# Side-chain swaps in a nanobody against a bacteriocin immunity protein

The starting design was a 117-residue nanobody (VHH), modelled against a mostly helical face of a bacterial bacteriocin immunity protein. The target sequence may represent just one domain.

Target sequence: MDFTKEEKLLNAISKVYNEATIDDYPDLKEKLFLYSKEISEGKSVGEVSMKLSSFLGRYILKHKFGLPKSLIELQEIVSKESQVYRLSLI

Starting nanobody: QLQLVESGGGLVQAGGSMRLSCAASGSILYAFLGWHRQAPGKQRELVAAIILGMTRYDDSVKGRFTISRDNTKNTVYLQMNSLKVEDTAVYYCARVFNVGGRTTTYWGQGTQVTVSS

Co-folded model of the target and the binder:
Amino acid sequence: MDFTKEEKLLNAISKVYNEATIDDYPDLKEKLFLYSKEISEGKSVGEVSMKLSSFLGRYILKHKFGLPKSLIELQEIVSKESQVYRLSLI
Amino acid sequence: QLQLVESGGGLVQAGGSMRLSCAASGSILYAFLGWHRQAPGKQRELVAAIILGMTRYDDSVKGRFTISRDNTKNTVYLQMNSLKVEDTAVYYCARVFNVGGRTTTYWGQGTQVTVSS
């Protein structure tokens, strides 16, 4: 069974959001909910992935240790989708 | 097309508990779903929202209300504990869709919750 891009992104966000450590990072928690809402409301995966990839890149640099373990998987997904989206704009 | 049917409302004494249900006619797995309420003379306000396992609550209900879902029954619940007179309102279930690039919100008919002192 293949997941759509929307489903894949929502599942990855939900995995991070539901880690016990997320409560130590309330700004990350809030951004993850916001972007999930945007995807569910029909915003493009590419646009959301660009915004989320930019946020996560800065966030990971600032909080080098102790971040939710599944955050790496989410970063990989949004980085790939952001790259695909940027190329489609050319 | 999509139908949302609320149930579980009624009369309850302050300090009591009540569980609302919202049955959807289709899959809700990846949908943004919310409970809203409208008290007499007030605008409708978002009380709780859920997408997948991610939840958010209005500050006035945090710690007292819990939103949950059963994806196999396409049903969303609102467990309301420690009810206060100010929780009296018509409670609406809402689901947000993207149809052809447009965002559309579907509302249920509402269920009355009345909290007496």

Numbering runs sequentially along each chain, with no antibody scheme. In CDR1, Y30 lay against target E7 and L10 and hydrogen-bonded to N11, while binder F32 met target F33 and K37. In CDR2, A49, I51, L52 and M54 covered a patch including target L10, I13, S14, Y17 and F33, and binder R56 formed a salt bridge with target E30. CDR3 rested on target E41 and G42.

The structures and binding effects below, however plausible, are computed predictions rather than measurements. Each mutant was compared with the parent, meaning the best design up to that point.

## 1. Position 52 in CDR2

Swapping L to S at position 52 gave a predicted worse binder. The leucine had rested on target L10 and S14. The mutant could not be placed reliably, so lost hydrophobic contact is only an inference, though serine is short and polar and would cover a leucine poorly.

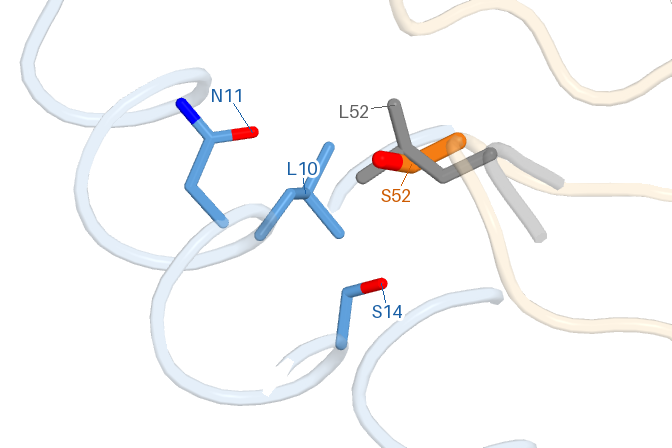
L to S at position 52 near target L10, N11 and S14, with the old side chain gray, the new one orange and target residues blue. These views use one predicted model apiece and draw its polar contacts as dashes; the text goes by what most predictions agree on, which may be fewer bonds.

## 2. Positions 55 and 56 in CDR2

When T to L at position 55 and R to G at position 56 were introduced together, predicted binding improved. Position 55 kept its backbone hydrogen bond to target Y17. Glycine gave up the salt bridge to target E30 and only grazed F33.

Elsewhere, binder L52 gained a backbone hydrogen bond to target S14. Binder Y30 and F32 lost their backbone bonds to target S40, although F32 now packed against it, and Y30 left target L10. Removing the arginine may have let the nanobody settle differently, but neither swap was tested alone. This mutant became the parent.

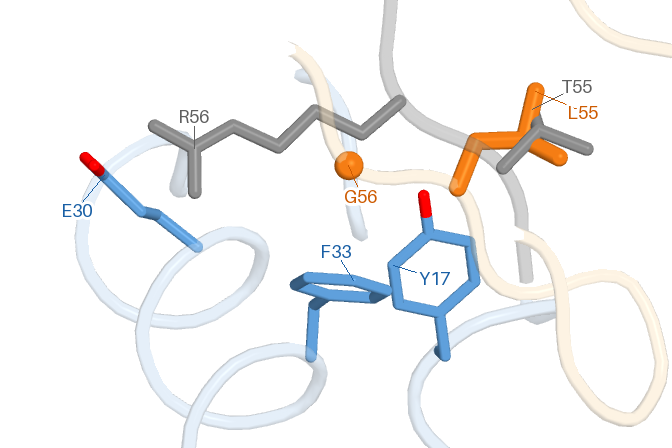
T to L at position 55 and R to G at position 56, with target Y17, E30 and F33.

## 3. Positions 49 and 54 in CDR2

With A to E at position 49 and M to V at position 54, computed binding came out far weaker than the parent's. A49 had touched target F33, and M54 had stretched across target I13, S14, Y17 and S36. No dependable pose emerged. A charge beside an aromatic ring could be costly, as could valine's shorter reach, and the two effects could not be separated.

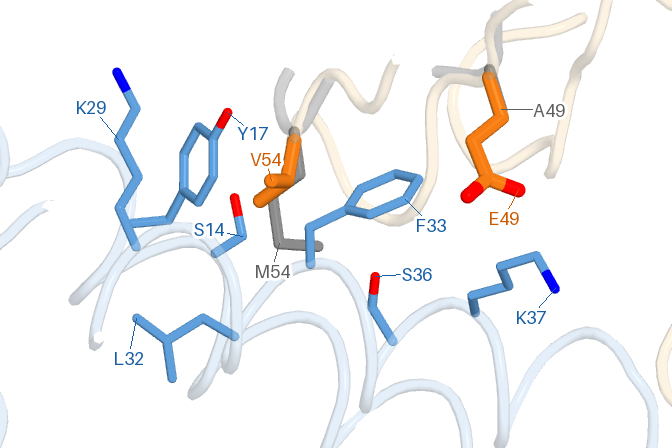
A to E at position 49 and M to V at position 54, overlaid on the parent's pose near target residues including S14, Y17, F33 and S36.

## 4. Position 52 in CDR2

For L to Y at position 52, predicted affinity was sharply down. The parent's leucine packed against target L10 and S14, with a backbone bond to S14, whereas the mutant's placement was uncertain. Taken with the serine result, this suggested a site suited to a medium-sized hydrophobic group, with too little room for a ring.

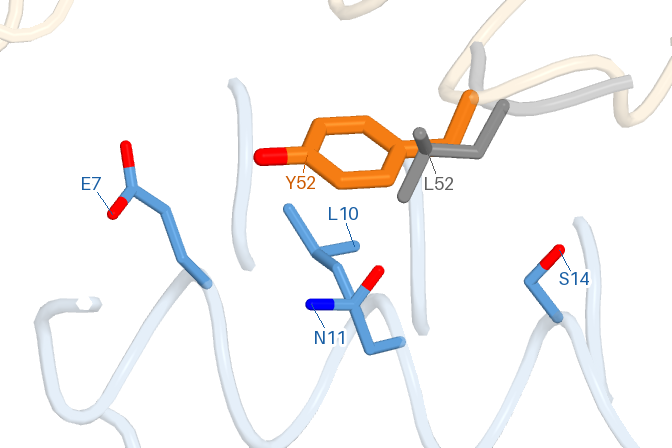
L to Y at position 52, with target E7, L10, N11 and S14.

## 5. Position 30 in CDR1

Changing Y to E at position 30 was expected to make binding far poorer. In the parent, the tyrosine lay against target F3, E7 and N11 and hydrogen-bonded to N11. The mutant had no trustworthy pose, but glutamate would remove the broad ring and could be repelled by target E7.

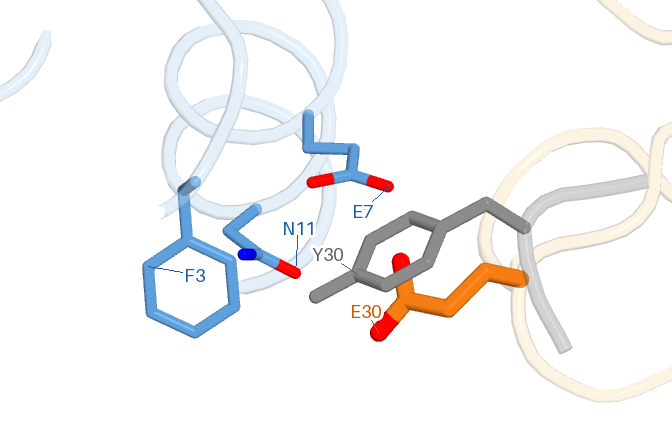
Y to E at position 30, overlaid on the parent's pose beside target F3, E7 and N11.

## 6. Position 56 in CDR2

Given G to L at position 56, the nanobody was predicted to bind far worse. Glycine had hardly reached target F33, and the leucine mutant found no convincing fit. A branched side chain may have crowded this spot, or the backbone may have benefited from glycine's flexibility. A residue with little contact is not necessarily free to change.

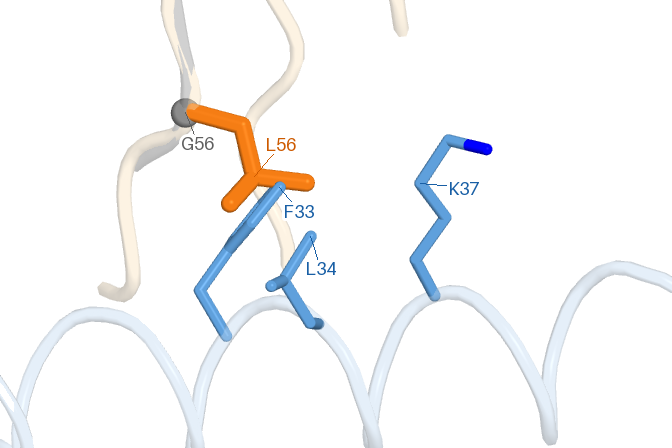
G to L at position 56, overlaid on the parent's pose beside target F33, L34 and K37.

## 7. Position 32 in CDR1

Swapping F to L at position 32 gave what was predicted to be a far better binder. Phenylalanine had contacted target F33, K37 and S40, while leucine sat against S40 and E41 at the end of that helix. The smaller side chain perhaps fitted more comfortably there while remaining hydrophobic. This mutant became the parent.

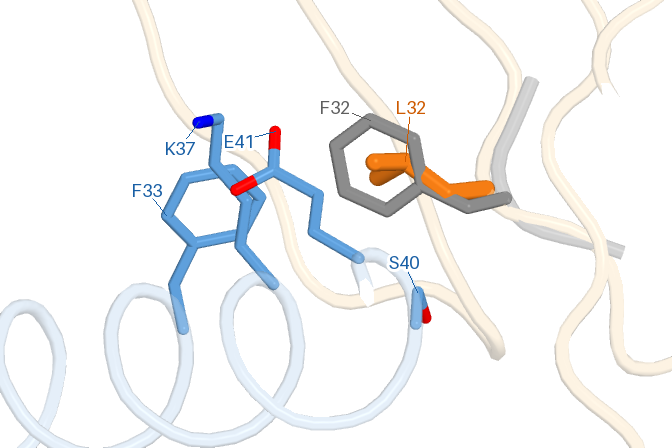
F to L at position 32, with target F33, K37, S40 and E41.

## 8. Position 30 in CDR1 and position 100 in CDR3

When Y to L at position 30 and G to E at position 100 went into the parent, modelled binding declined steeply. Leucine kept contact with target E7 but lost F3 and N11, including the hydrogen bond. Binder G100 had made a backbone bond to target E6, whereas glutamate merely brushed T4 and E6. Either the missing ring or the neighbouring negative charges could have contributed.

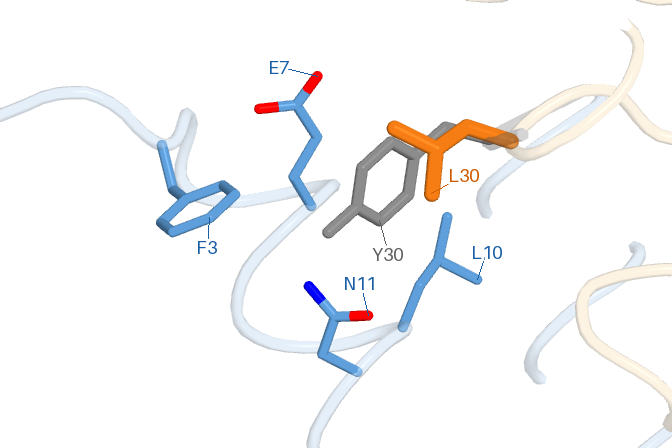
Y to L at position 30, with target F3, E7, L10 and N11.

## 9. Position 97 in CDR3

For F to Q at position 97, computed affinity was up. Phenylalanine had only skimmed target E7 and S40, and glutamine only skimmed S40, so the direct contacts explained little. Binder L32 did gain packing against target K37, which may reflect a small shift between the loops. The swap was carried forward into the new parent.

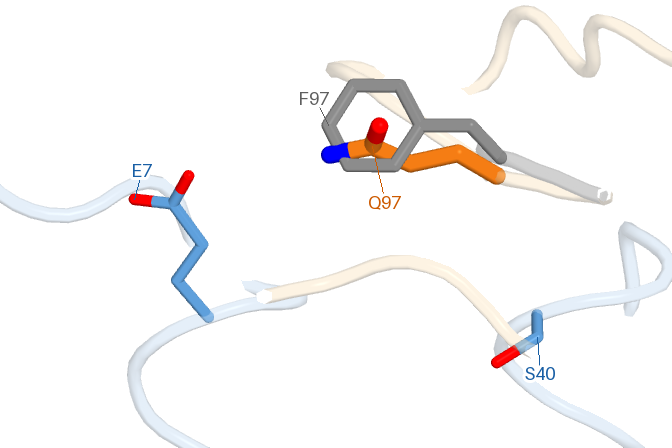
F to Q at position 97, with target E7 and S40.

## 10. Position 101 in CDR3

Changing G to M at position 101 was expected to leave binding poorer. Glycine's backbone had hydrogen-bonded to target E6, but methionine made no consistent contact. Binder G100 also lost its bond to E6, and binder N98 lost its hold on target I39 and S40. Glycine allows backbone angles that other residues disfavor, so the swap may have reshaped the loop.

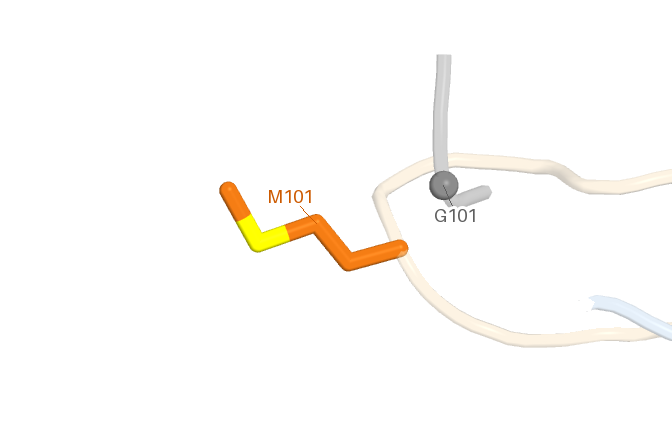
G to M at position 101, with the parent overlaid on the mutant's pose and no target residue near enough to draw.

## 11. Position 98 in CDR3

With N to Y at position 98, predicted binding came out far weaker. Asparagine had nestled against target E6, S40 and G42 and hydrogen-bonded to the backbone of I39. Tyrosine kept only G42, and binder G100 lost its bond to target E6. A new bond from binder T103 to the backbone of target E41 evidently did not compensate. The ring was probably too bulky for this niche.

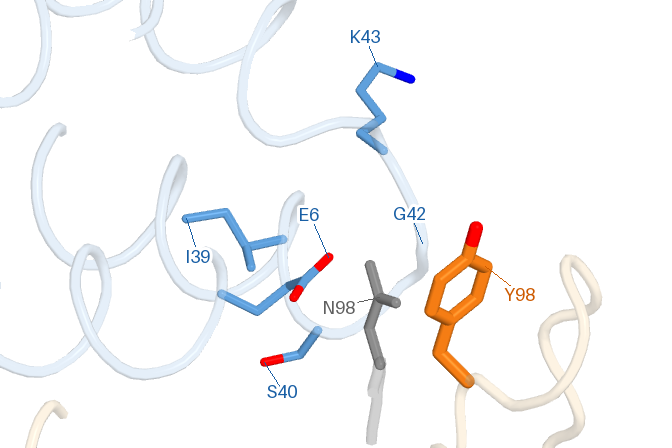
N to Y at position 98, with target E6, I39, S40, G42 and K43.

## 12. Position 100 in CDR3

Given G to A at position 100, the nanobody was predicted to bind about equally well. Alanine preserved the backbone hydrogen bond to target E6, suggesting that this part of the loop could take a methyl group without distortion. The parent kept its glycine.

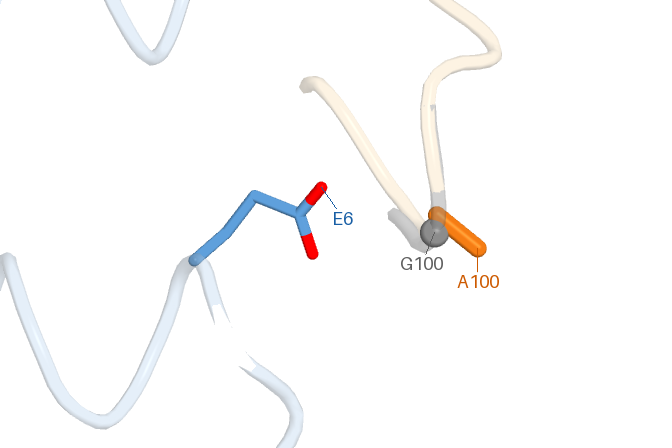
G to A at position 100, with target E6.

## 13. Position 98 in CDR3

Swapping N to S at position 98 was computed to be roughly neutral. Serine lost the contacts with target E6, I39 and G42, but it stayed against S40 and formed a backbone-to-backbone hydrogen bond with it. Binder L32 lost contact with target E41. A small polar residue apparently had another way to sit at this helix end. The parent was unchanged.

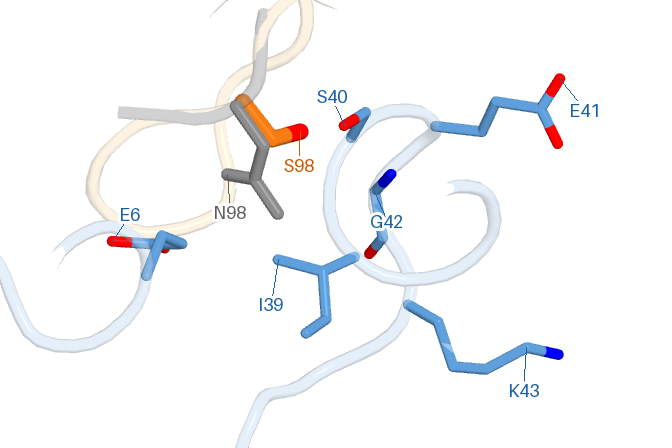
N to S at position 98, with target E6 and I39 through K43.

## 14. Position 52 in CDR2

When L to N at position 52 was introduced, predicted binding declined. Asparagine kept the backbone bond to target S14 and added hydrogen bonds to N11 and the backbone of L10, while binder I51 gained contact with target S36. However, leucine's packing against target L10 and S14 was gone. Polar groups must shed water to enter an interface, so the new bonds may not have repaid the lost hydrophobic contact.

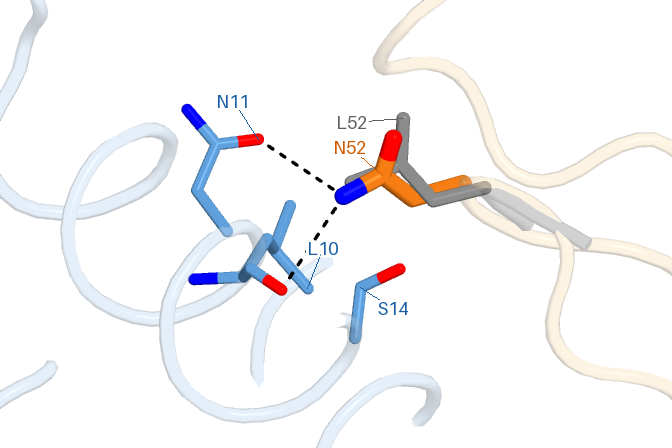
L to N at position 52, with target L10, N11 and S14.

## 15. Position 100 in CDR3

With G to Y at position 100, modelled binding came out about equal to the parent's. Tyrosine kept the backbone bond to target E6 and added packing against T4, without apparent benefit. As with alanine, the backbone seemed to matter more than side-chain size. The swap was not kept.

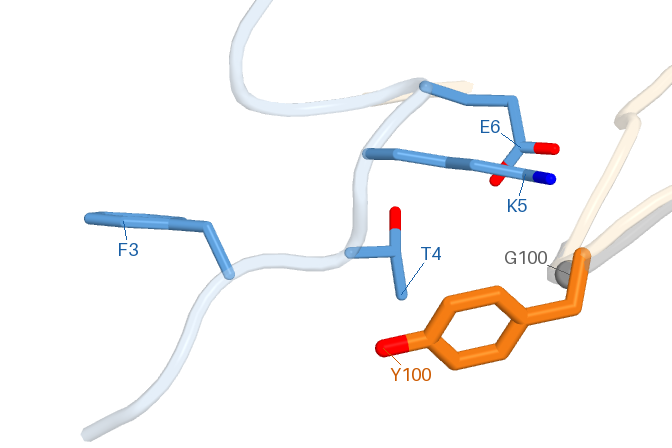
G to Y at position 100, with target F3, T4, K5 and E6.

## 16. Position 30 in CDR1

For Y to T at position 30, predicted affinity dropped a long way. Threonine touched target L10 in place of F3, E7 and N11. Binder L32 also lost target K37 and E41, and binder G100 lost its bond to target E6. New hydrogen bonds linked binder L52 to target N18 and binder T103 to target G42. Tyrosine's reach and hydroxyl may have helped seat the neighbouring contacts as well as its own.

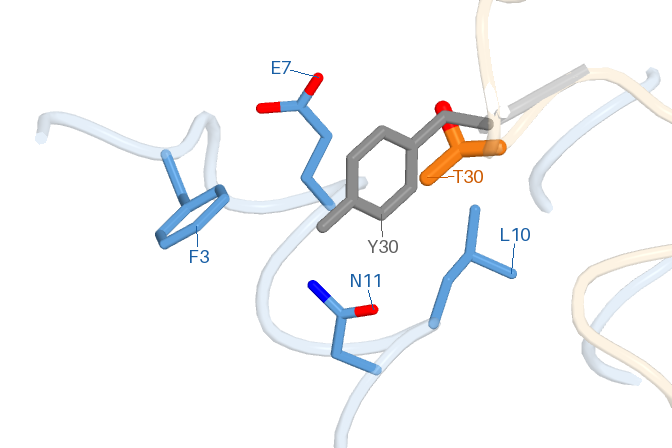
Y to T at position 30, with target F3, E7, L10 and N11.

## 17. Position 51 in CDR2

Changing I to M at position 51 was expected to make binding poorer. Methionine kept the contact with target L10 and added S36. Binder L52 gained a backbone bond to target N18, while binder L32 lost target E41. These contacts did not clearly explain the result, though methionine's greater flexibility may have carried a cost.

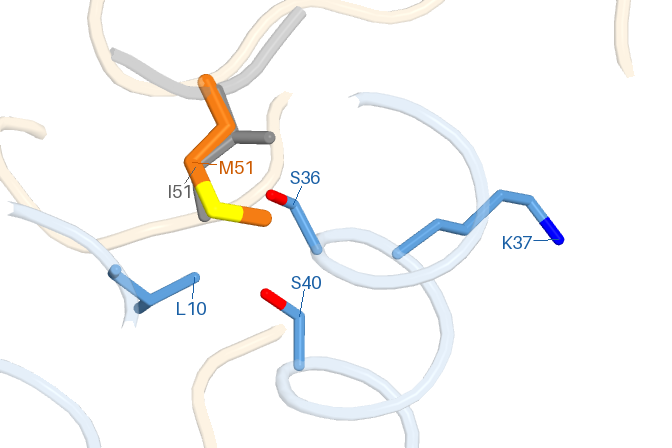
I to M at position 51, with target L10, S36, K37 and S40.

## The overall best design

Mutant 9 ranked highest and was predicted to bind far better than the start. It carried F to L at position 32, T to L at position 55, R to G at position 56 and F to Q at position 97, and its interface was modelled with confidence.

Final sequence: QLQLVESGGGLVQAGGSMRLSCAASGSILYALLGWHRQAPGKQRELVAAIILGMLGYDDSVKGRFTISRDNTKNTVYLQMNSLKVEDTAVYYCARVQNVGGRTTTYWGQGTQVTVSS

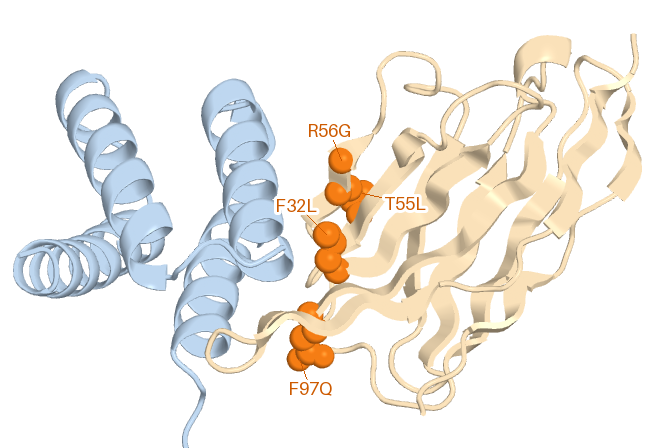
The whole final complex, with the target pale blue, the binder pale orange and side chains that differ from the start as orange spheres.

## What this target wants from a binder

The predictions favor tyrosine at binder position 30, spanning target F3, E7 and N11, and leucine over phenylalanine at position 32, against target K37, S40 and E41. In CDR2 they favor hydrophobic residues of the right shape, with I51 and L52 on target L10. Binder A49 and M54 cover target F33 and its surroundings, though they were only changed together. Binder L55 and G56 were likewise favored as a pair, even at the price of a salt bridge.

In CDR3, the predictions favor glutamine over phenylalanine at 97, a small polar residue such as asparagine or serine at 98, and glycine at 101. Position 100 accepted alanine or tyrosine, both of which kept the backbone bond to target E6.

The swaps to avoid, on these predictions, are those that remove the tyrosine at 30, put a polar or aromatic residue at 52, place methionine at 51, or add bulk at 56, 98 or 101. Every mutant that introduced glutamate also fared far worse, although only the one at position 30 tested it alone.